Side-chain changes in a nanobody modelled against a Rhodobacterales acetolactate synthase

Starting nanobody: QVKLEESGGGLVQAGGSLRLSCAASGRTSDIYRMGWFRQTPGKERELVAAIIVKYGYTHYADSVKGRFTISRDNAKSTVYLQMNSLKPEDTAVYYCAALDQVTEATYWGPGTQVTVSS

Target acetolactate synthase, possibly a single domain: MHLSDVLLDNNPGELWVRFRFIAPKIGSDIGRIGYDVASVDMEHLCQTLAVTYVAKYELDAARVVISLSDRPIEFGRTSPDATQFFEAYRLEQSRCIWEGL

Modelled complex:
């Protein structure tokens, strides 16, 4: 798994910082990493890498988005054959808070 | 645009069951997650249950685990909340929500009242 891109996205009307990862092992099949494991990894990436990045660059981020894809996919697109998981977190005092959305 | 319509709310005695439905219409092909939130007067909405519609993974609030089940019928663009062993504390307005993966907009239904009497 590797970080492929960091996007500063103001299109939602507030700053969302998107950390986009390629994670070739995610999927629904036997021997693949499913969402139950991937969701723990995404929360960990938010709490470690994303919080550090936002602090380092002094970003006023309303949300952090962690996304995983098993293959390269352009931002703003989906693919029926790709496995893609993502979560959005609100940052509060350097903590990533999942609100269920 | 996505429109959500809830149904199935009502009055039920404690220990009873209800099944809520939420039908999505419009541009539904990029919906990533659907779920149910609830709100009592004077409190913030709280998550009850959610499902990632393409993959079927579910999440439940601790207060409803073992009693509520979220499910989907992707052919109908519909999610269901089966609510069993209802308690007076479950009394709330229940809102369906949908998260679109492409626009990342959250769409909300108008809500349906669930009232659990003792």
């Amino acid at each position: 798994m590797h970080l492929s891109d960091v996007l500063l996205d103001n299109n939602p009307g507030e700053l969302w910082v998107r950390f986009r990862f390629i994670a070739p092992k995610i999927g629904s099949d036997i021997g693949r990493i499913g969402y139950d494991v991937a969701s723990v990894d995404m929360e960990h990436l938010c709490q470690t890498l994303a919080v550090t990045y936002v602090a380092k660059y002094e970003l006023d981020a309303a949300r952090v988005v962690i996304s995983l894809s098993d293959r390269p996919i352009e931002f703003g697109r989906t693919s029926p054959d790709a496995t893609q998981f993502f979560e959005a977190y609100r940052l509060e005092q350097s903590r990533c808070i999942w609100e269920g959305l | 645009q996505v429109k959500l319509e809830e149904s199935g709310g009502g009055l039920v005695q404690a220990g009873g069951s209800l099944r809520l439905s939420c039908a999505a219409s419009g541009r539904t092909s990029d919906i990533y997650r659907m779920g149910w939130f609830r709100q009592t007067p004077g409190k913030e909405r709280e998550l009850v249950a959610a499902i990632i519609v393409k993959y079927g993974y579910t999440h439940y609030a601790d207060s409803v685990k073992g009693r509520f089940t979220i499910s989907r019928d992707n052919a109908k663009s519909t999610v269901y909340l089966q609510m069993n062993s209802l308690k007076p504390e479950d009394t709330a307005v229940y809102y369906c929500a949908a998260l679109d993966q492409v626009t990342e907009a959250t769409y909300w239904g108008p809500g349906t009242q669930v009232t659990v009497s003792s």

The starting design sits across an aromatic-rich strand of the target and its neighbouring loops, with both chains numbered sequentially rather than by an antibody scheme. In CDR1, Y32 lies against target F86 and hydrogen-bonds to its backbone, while R33 pairs with target E87. In CDR2, I52, Y55 and Y57 cover a patch around target Y35 and F85. In CDR3, L99 and Q101 meet target F86, and E104 forms a salt bridge with target R18. Framework residues rest on target W98 and L101. All structures and outcomes here come from computation, and no affinity has been measured.

1. Versus the running best, initially the starting design, the Y32->R variant is probably a far weaker binder. No reliable pose emerges. Tyrosine offers a flat ring to target F86, and a flexible, charged arginine is presumably a poor substitute against that nonpolar surface.

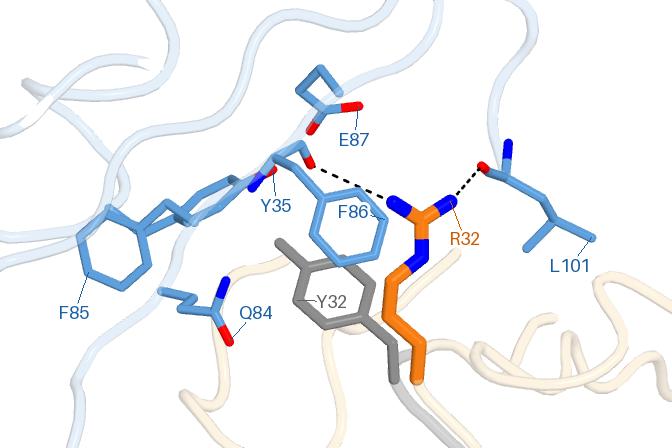
Y32->R near target F85, F86 and E87, with the old side chain gray, the new one orange and target residues blue. These views use one predicted model apiece and draw its polar contacts as dashes; the text goes by what most predictions agree on, which may be fewer bonds.

2. Q101->E, when placed in the running best, shifts predicted binding favorably. The glutamine lies against target T78 and F86; glutamate keeps F86 and hydrogen-bonds to target Q84, whose amide can donate to a carboxylate. Binder V102 also settles onto target R77 and T78, and Y32 reaches target F85, although Y55 leaves target T83. The benefit may come from the new bond or from this wider adjustment. E101 is carried forward.

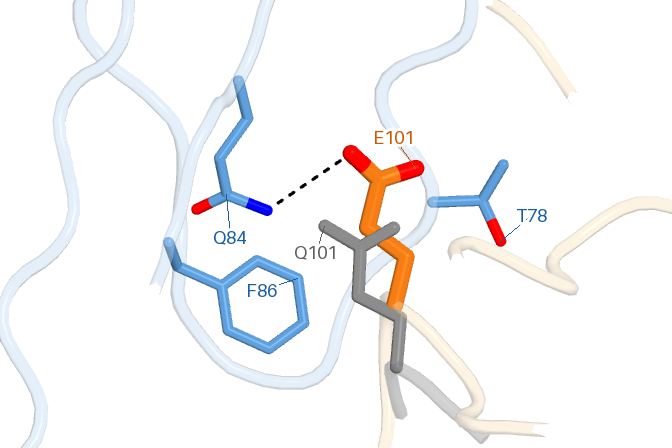
Q101->E with target T78, Q84 and F86.

3. The complex between the target and the V102->I variant is predicted to be less tight than the running best. Valine in CDR3 touches target G76, R77 and T78, whereas isoleucine misses R77, and binder E104 loses target F75. The extra carbon seems to add no useful packing in this setting, so valine stays.

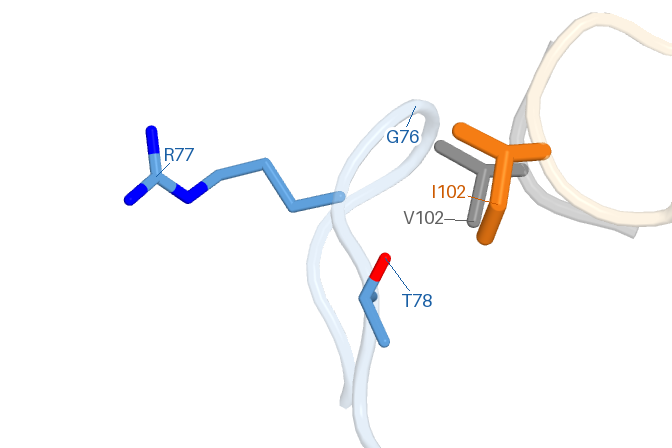
V102->I beside target G76, R77 and T78.

4. With R33->N + A97->W, the binder is expected to hold the target far less firmly. The model cannot place it with confidence. Asparagine cannot supply the salt bridge to target E87, and tryptophan adds considerable bulk where CDR3 alanine only grazes target L101. Either could be responsible.

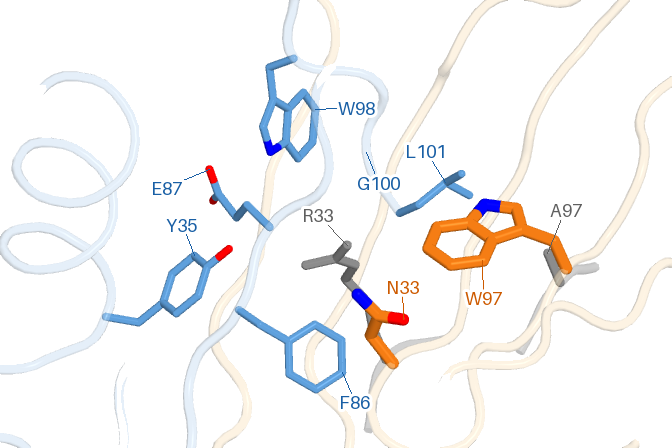
R33->N + A97->W near target E87, W98 and L101.

5. Versus the running best, the Y32->K + Y57->H variant is probably a much weaker binder. Its pose is unresolved. Lysine removes the ring that meets target F85 and F86, while histidine shrinks the one covering target G34, Y35 and D36. The result echoes variant 1 but does not separate the two changes.

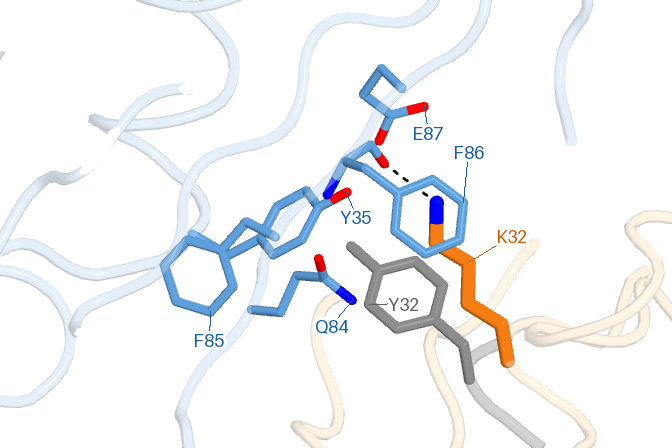
Y32->K with target Y35, F85 and F86.

6. R33->G, when placed in the running best, shifts predicted binding unfavorably. The salt bridge to target E87 disappears, leaving glycine with only a glancing contact to target L101. Binder A50 now touches that leucine, evidently without making up the loss. The charge pair appears useful, although the binder can still be docked without it.

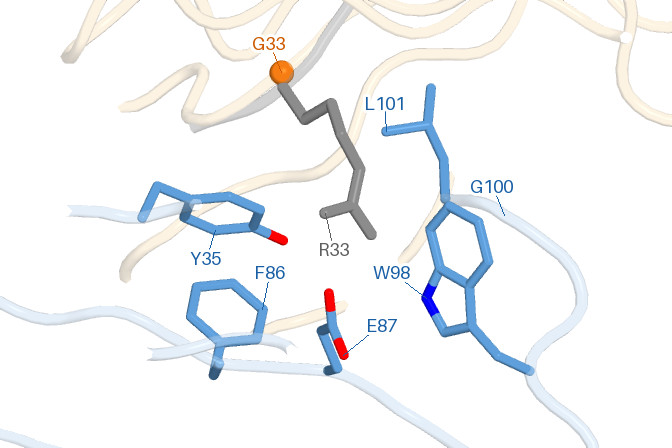
R33->G near target Y35, E87 and L101.

7. The complex between the target and the Y57->W + D100->A variant is modelled as less tight than the running best. Tryptophan still covers target Y35 and D36 but loses G34 and the hydrogen bond to the Y35 backbone. Binder Y32 and E104 also lose target F85 and F75, respectively. CDR3 position 100 only brushes target F86 with either side chain, so the missing tyrosine hydroxyl is a plausible, though untested, cause.

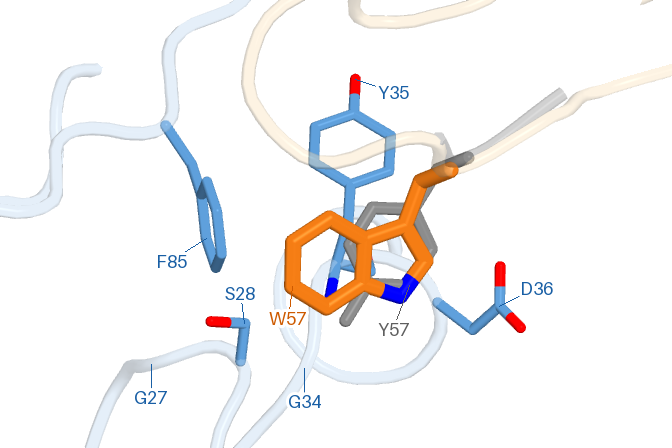
Y57->W beside target G34, Y35 and D36.

8. With Y32->D + Y57->I, the binder is predicted to hold the target much less firmly. No dependable arrangement is found. Aspartate brings a short, charged group to the site beside target F85 and F86, and isoleucine has no hydroxyl for the backbone of target Y35. Both are plausible liabilities.

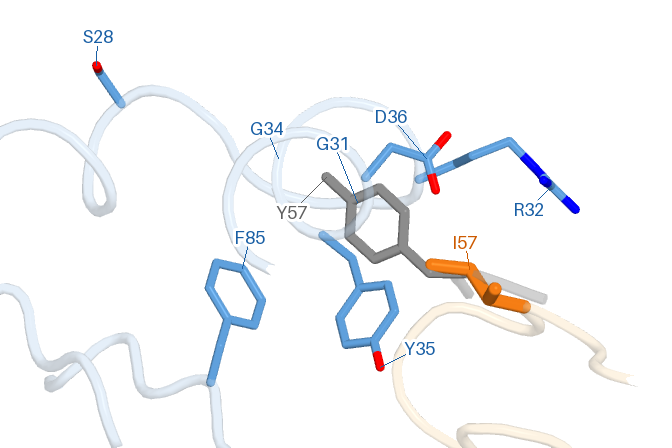
Y57->I near target G34, Y35 and D36.

9. Versus the running best, the A105->L variant is probably about as good a binder. Neither side chain at this CDR3 position makes lasting contact with the target, so the added nonpolar surface apparently has nothing to bury itself against. Alanine is retained.

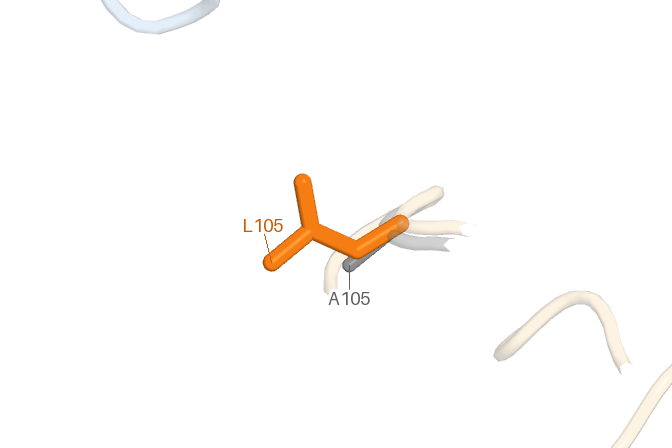
A105->L, with no target residue near enough to be drawn.

10. E101->W, when placed in the running best, weakens predicted binding. Tryptophan spreads over target T78, Q84 and F86 but gives up the hydrogen bond to Q84. Binder R33, K54 and Y55 gain contacts, while V102 loses target R77 and T78 and E104 loses target F75. The large ring may push the neighbouring part of CDR3 off this target loop.

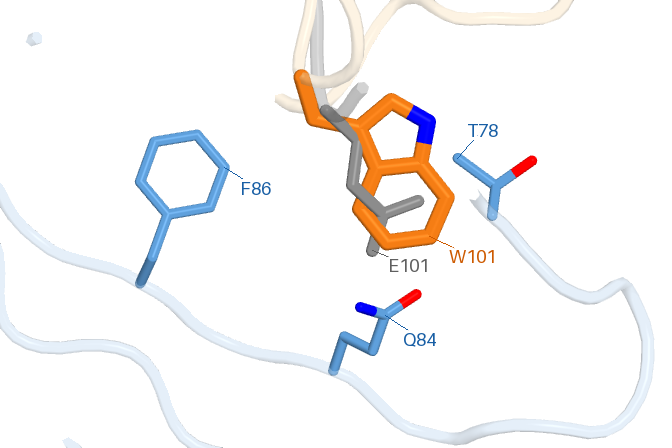
E101->W with target T78, Q84 and F86.

11. The complex between the target and the Y55->R variant is predicted to be far looser than the running best. Arginine touches and hydrogen-bonds to target T83 but abandons target F85, on which the tyrosine rests. A new polar contact seems poor compensation for that aromatic packing.

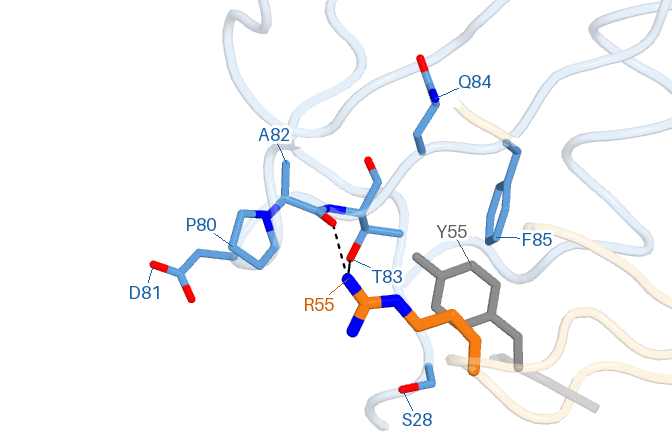
Y55->R near target T83, Q84 and F85.

12. With Y32->N + K54->F, the binder is expected to hold the target far less firmly. Its placement becomes uncertain. Asparagine is small and polar where tyrosine covers target F85 and F86, and phenylalanine replaces a CDR2 lysine that skims target P80 and A82. Earlier results cast suspicion on position 32 without clearing position 54.

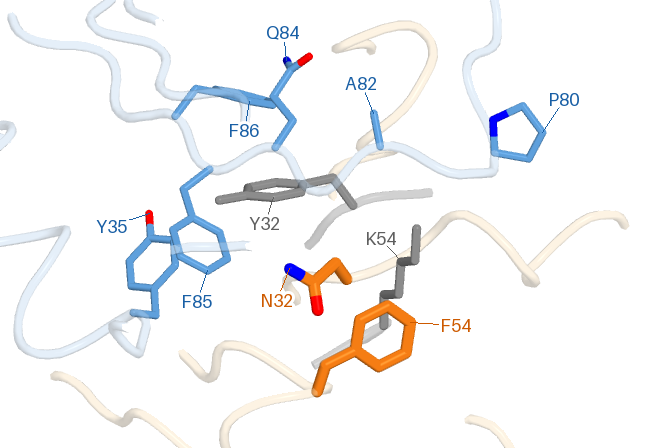
Y32->N + K54->F with target P80, A82, F85 and F86.

13. Versus the running best, the Y32->P variant is probably a far weaker binder. It too lacks a credible pose. Proline removes the aromatic contact with target F85 and F86 and restricts the CDR1 backbone. That an uncharged replacement also fares badly suggests that the problem extends beyond charge to the loss of tyrosine itself.

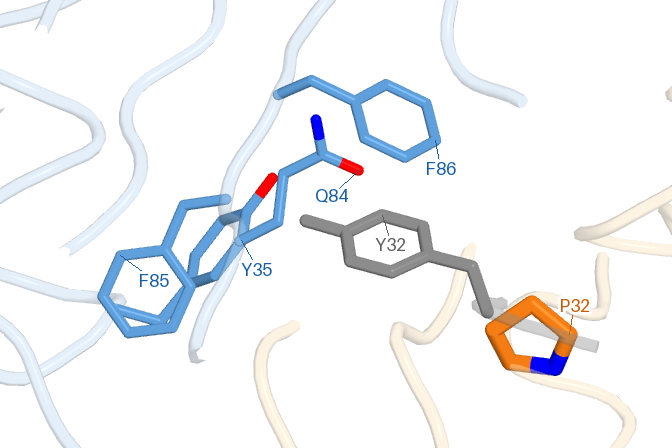
Y32->P beside target Y35, F85 and F86.

14. L99->Q + T106->V, when placed in the running best, leaves predicted binding about where it was. Glutamine keeps the leucine's contact with target F86 and adds target L101, which valine at CDR3 position 106 also meets more fully than threonine does. Binder Y55 gains target T83, but E101 and E104 lose target F86 and F75, respectively. Gains and losses may cancel, and neither change is kept.

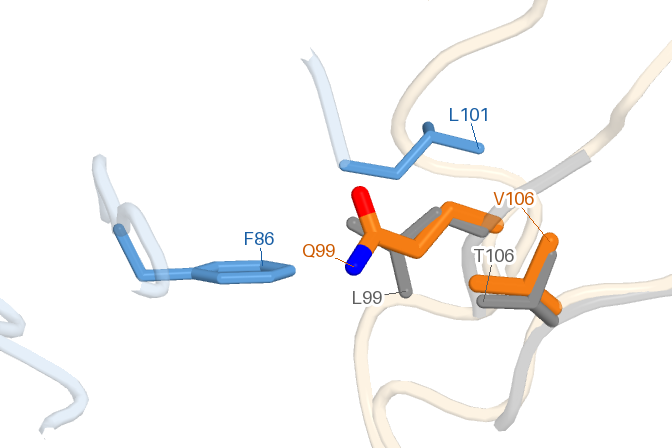
L99->Q + T106->V with target F86 and L101.

15. The complex between the target and the R33->K + Y55->F variant is modelled as roughly as tight as the running best. Lysine preserves the salt bridge to target E87 and adds a hydrogen bond to the backbone of target G100. Phenylalanine stays on target F85 and reaches T83, while binder E101 loses target F86. Set beside variants 6 and 11, this suggests that the positive charge and the aromatic ring are the features that matter. The running best is unchanged.

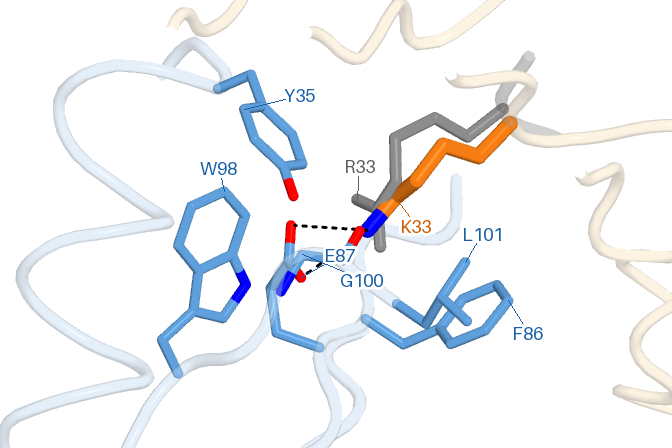
R33->K near target E87, G100 and L101.

16. With L99->Q + E104->S, the binder is predicted to hold the target more firmly. Glutamine again touches target F86 and L101. Serine trades the salt bridge with target R18 for a hydrogen bond, keeping target F86 but not F75, and the backbone of binder T103 now also bonds to R18. Binder R33 gains a hydrogen bond to target Y35 and Y55 regains target T83, while E101 and V102 loosen their contacts. The smaller serine may let CDR3 approach R18 more closely. Variant 14 hints that Q99 is not enough by itself, but neither change is tested alone. Both are carried forward.

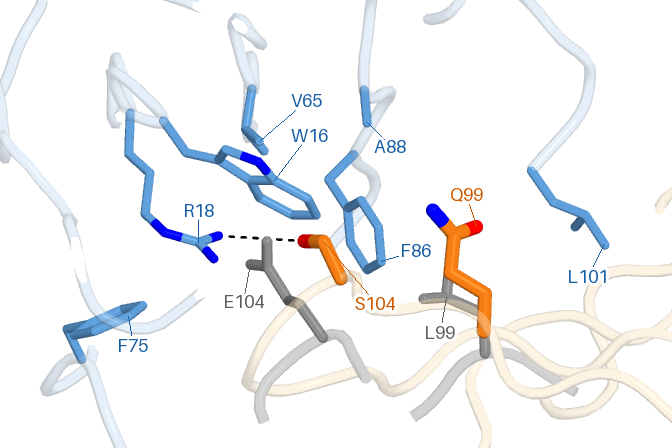
L99->Q + E104->S with target R18, F75, F86 and L101.

17. Versus the running best, the E101->L + V102->I variant is probably the stronger binder. By this stage the glutamate only grazes target Q84 and F86, and leucine restores packing on F86 with less bulk than tryptophan. Isoleucine touches target G76 and T78, just as valine now does. The contacts and variant 3 point toward leucine as the source of the gain, but the background has changed and isoleucine may contribute. Both are carried forward.

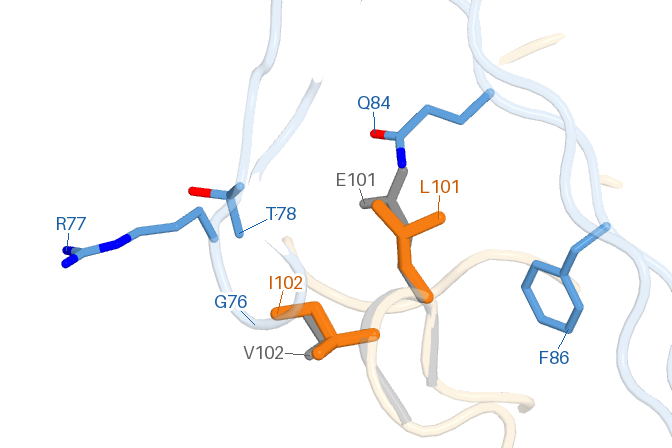
E101->L + V102->I beside target G76, T78, Q84 and F86.

18. R33->P + S104->L, when placed in the running best, sharply weakens predicted binding. No trustworthy pose remains. Proline forfeits the arginine's contacts with target Y35, E87 and L101, and the leucine side chain cannot hydrogen-bond to target R18. Two polar anchors go at once, so their shares of the loss are unknown.

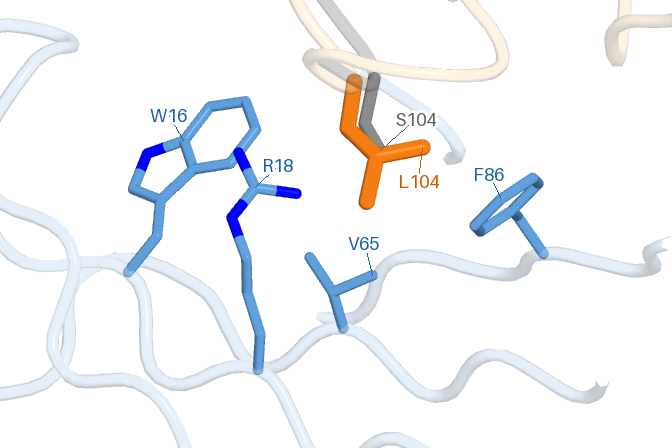
R33->P + S104->L, showing S104->L near target W16, R18 and F86.

The best design overall is variant 17, which differs from the start by L99->Q + Q101->L + V102->I + E104->S, all in CDR3. Its interface is modelled with confidence, and it is predicted to bind far better than the starting design.

Final nanobody: QVKLEESGGGLVQAGGSLRLSCAASGRTSDIYRMGWFRQTPGKERELVAAIIVKYGYTHYADSVKGRFTISRDNAKSTVYLQMNSLKPEDTAVYYCAAQDLITSATYWGPGTQVTVSS

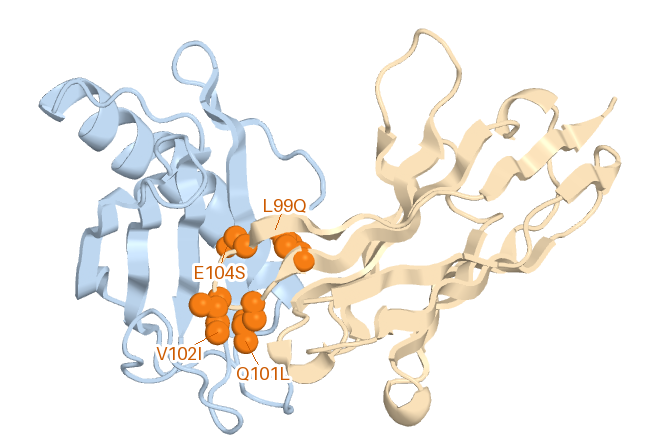
The final complex, with the target pale blue, the binder pale orange and side chains that differ from the start as orange spheres.

The predictions favor a binder that covers target F85, F86 and Y35 with aromatic rings: tyrosine at 32, tyrosine or possibly phenylalanine at 55, and tyrosine at 57, where it also bonds to the target backbone. They favor a positive side chain at binder position 33 opposite target E87. In CDR3, the preferred combination is glutamine at 99, a medium-sized nonpolar residue at 101 against target F86, and a small hydrogen-bonding residue at 104 facing target R18. They disfavor replacing Y32, putting arginine at 55, removing the charge at 33 or crowding 101 with tryptophan. Isoleucine at 102 is supported only in the final combination, and enlarging position 105, away from the target, brings no predicted benefit.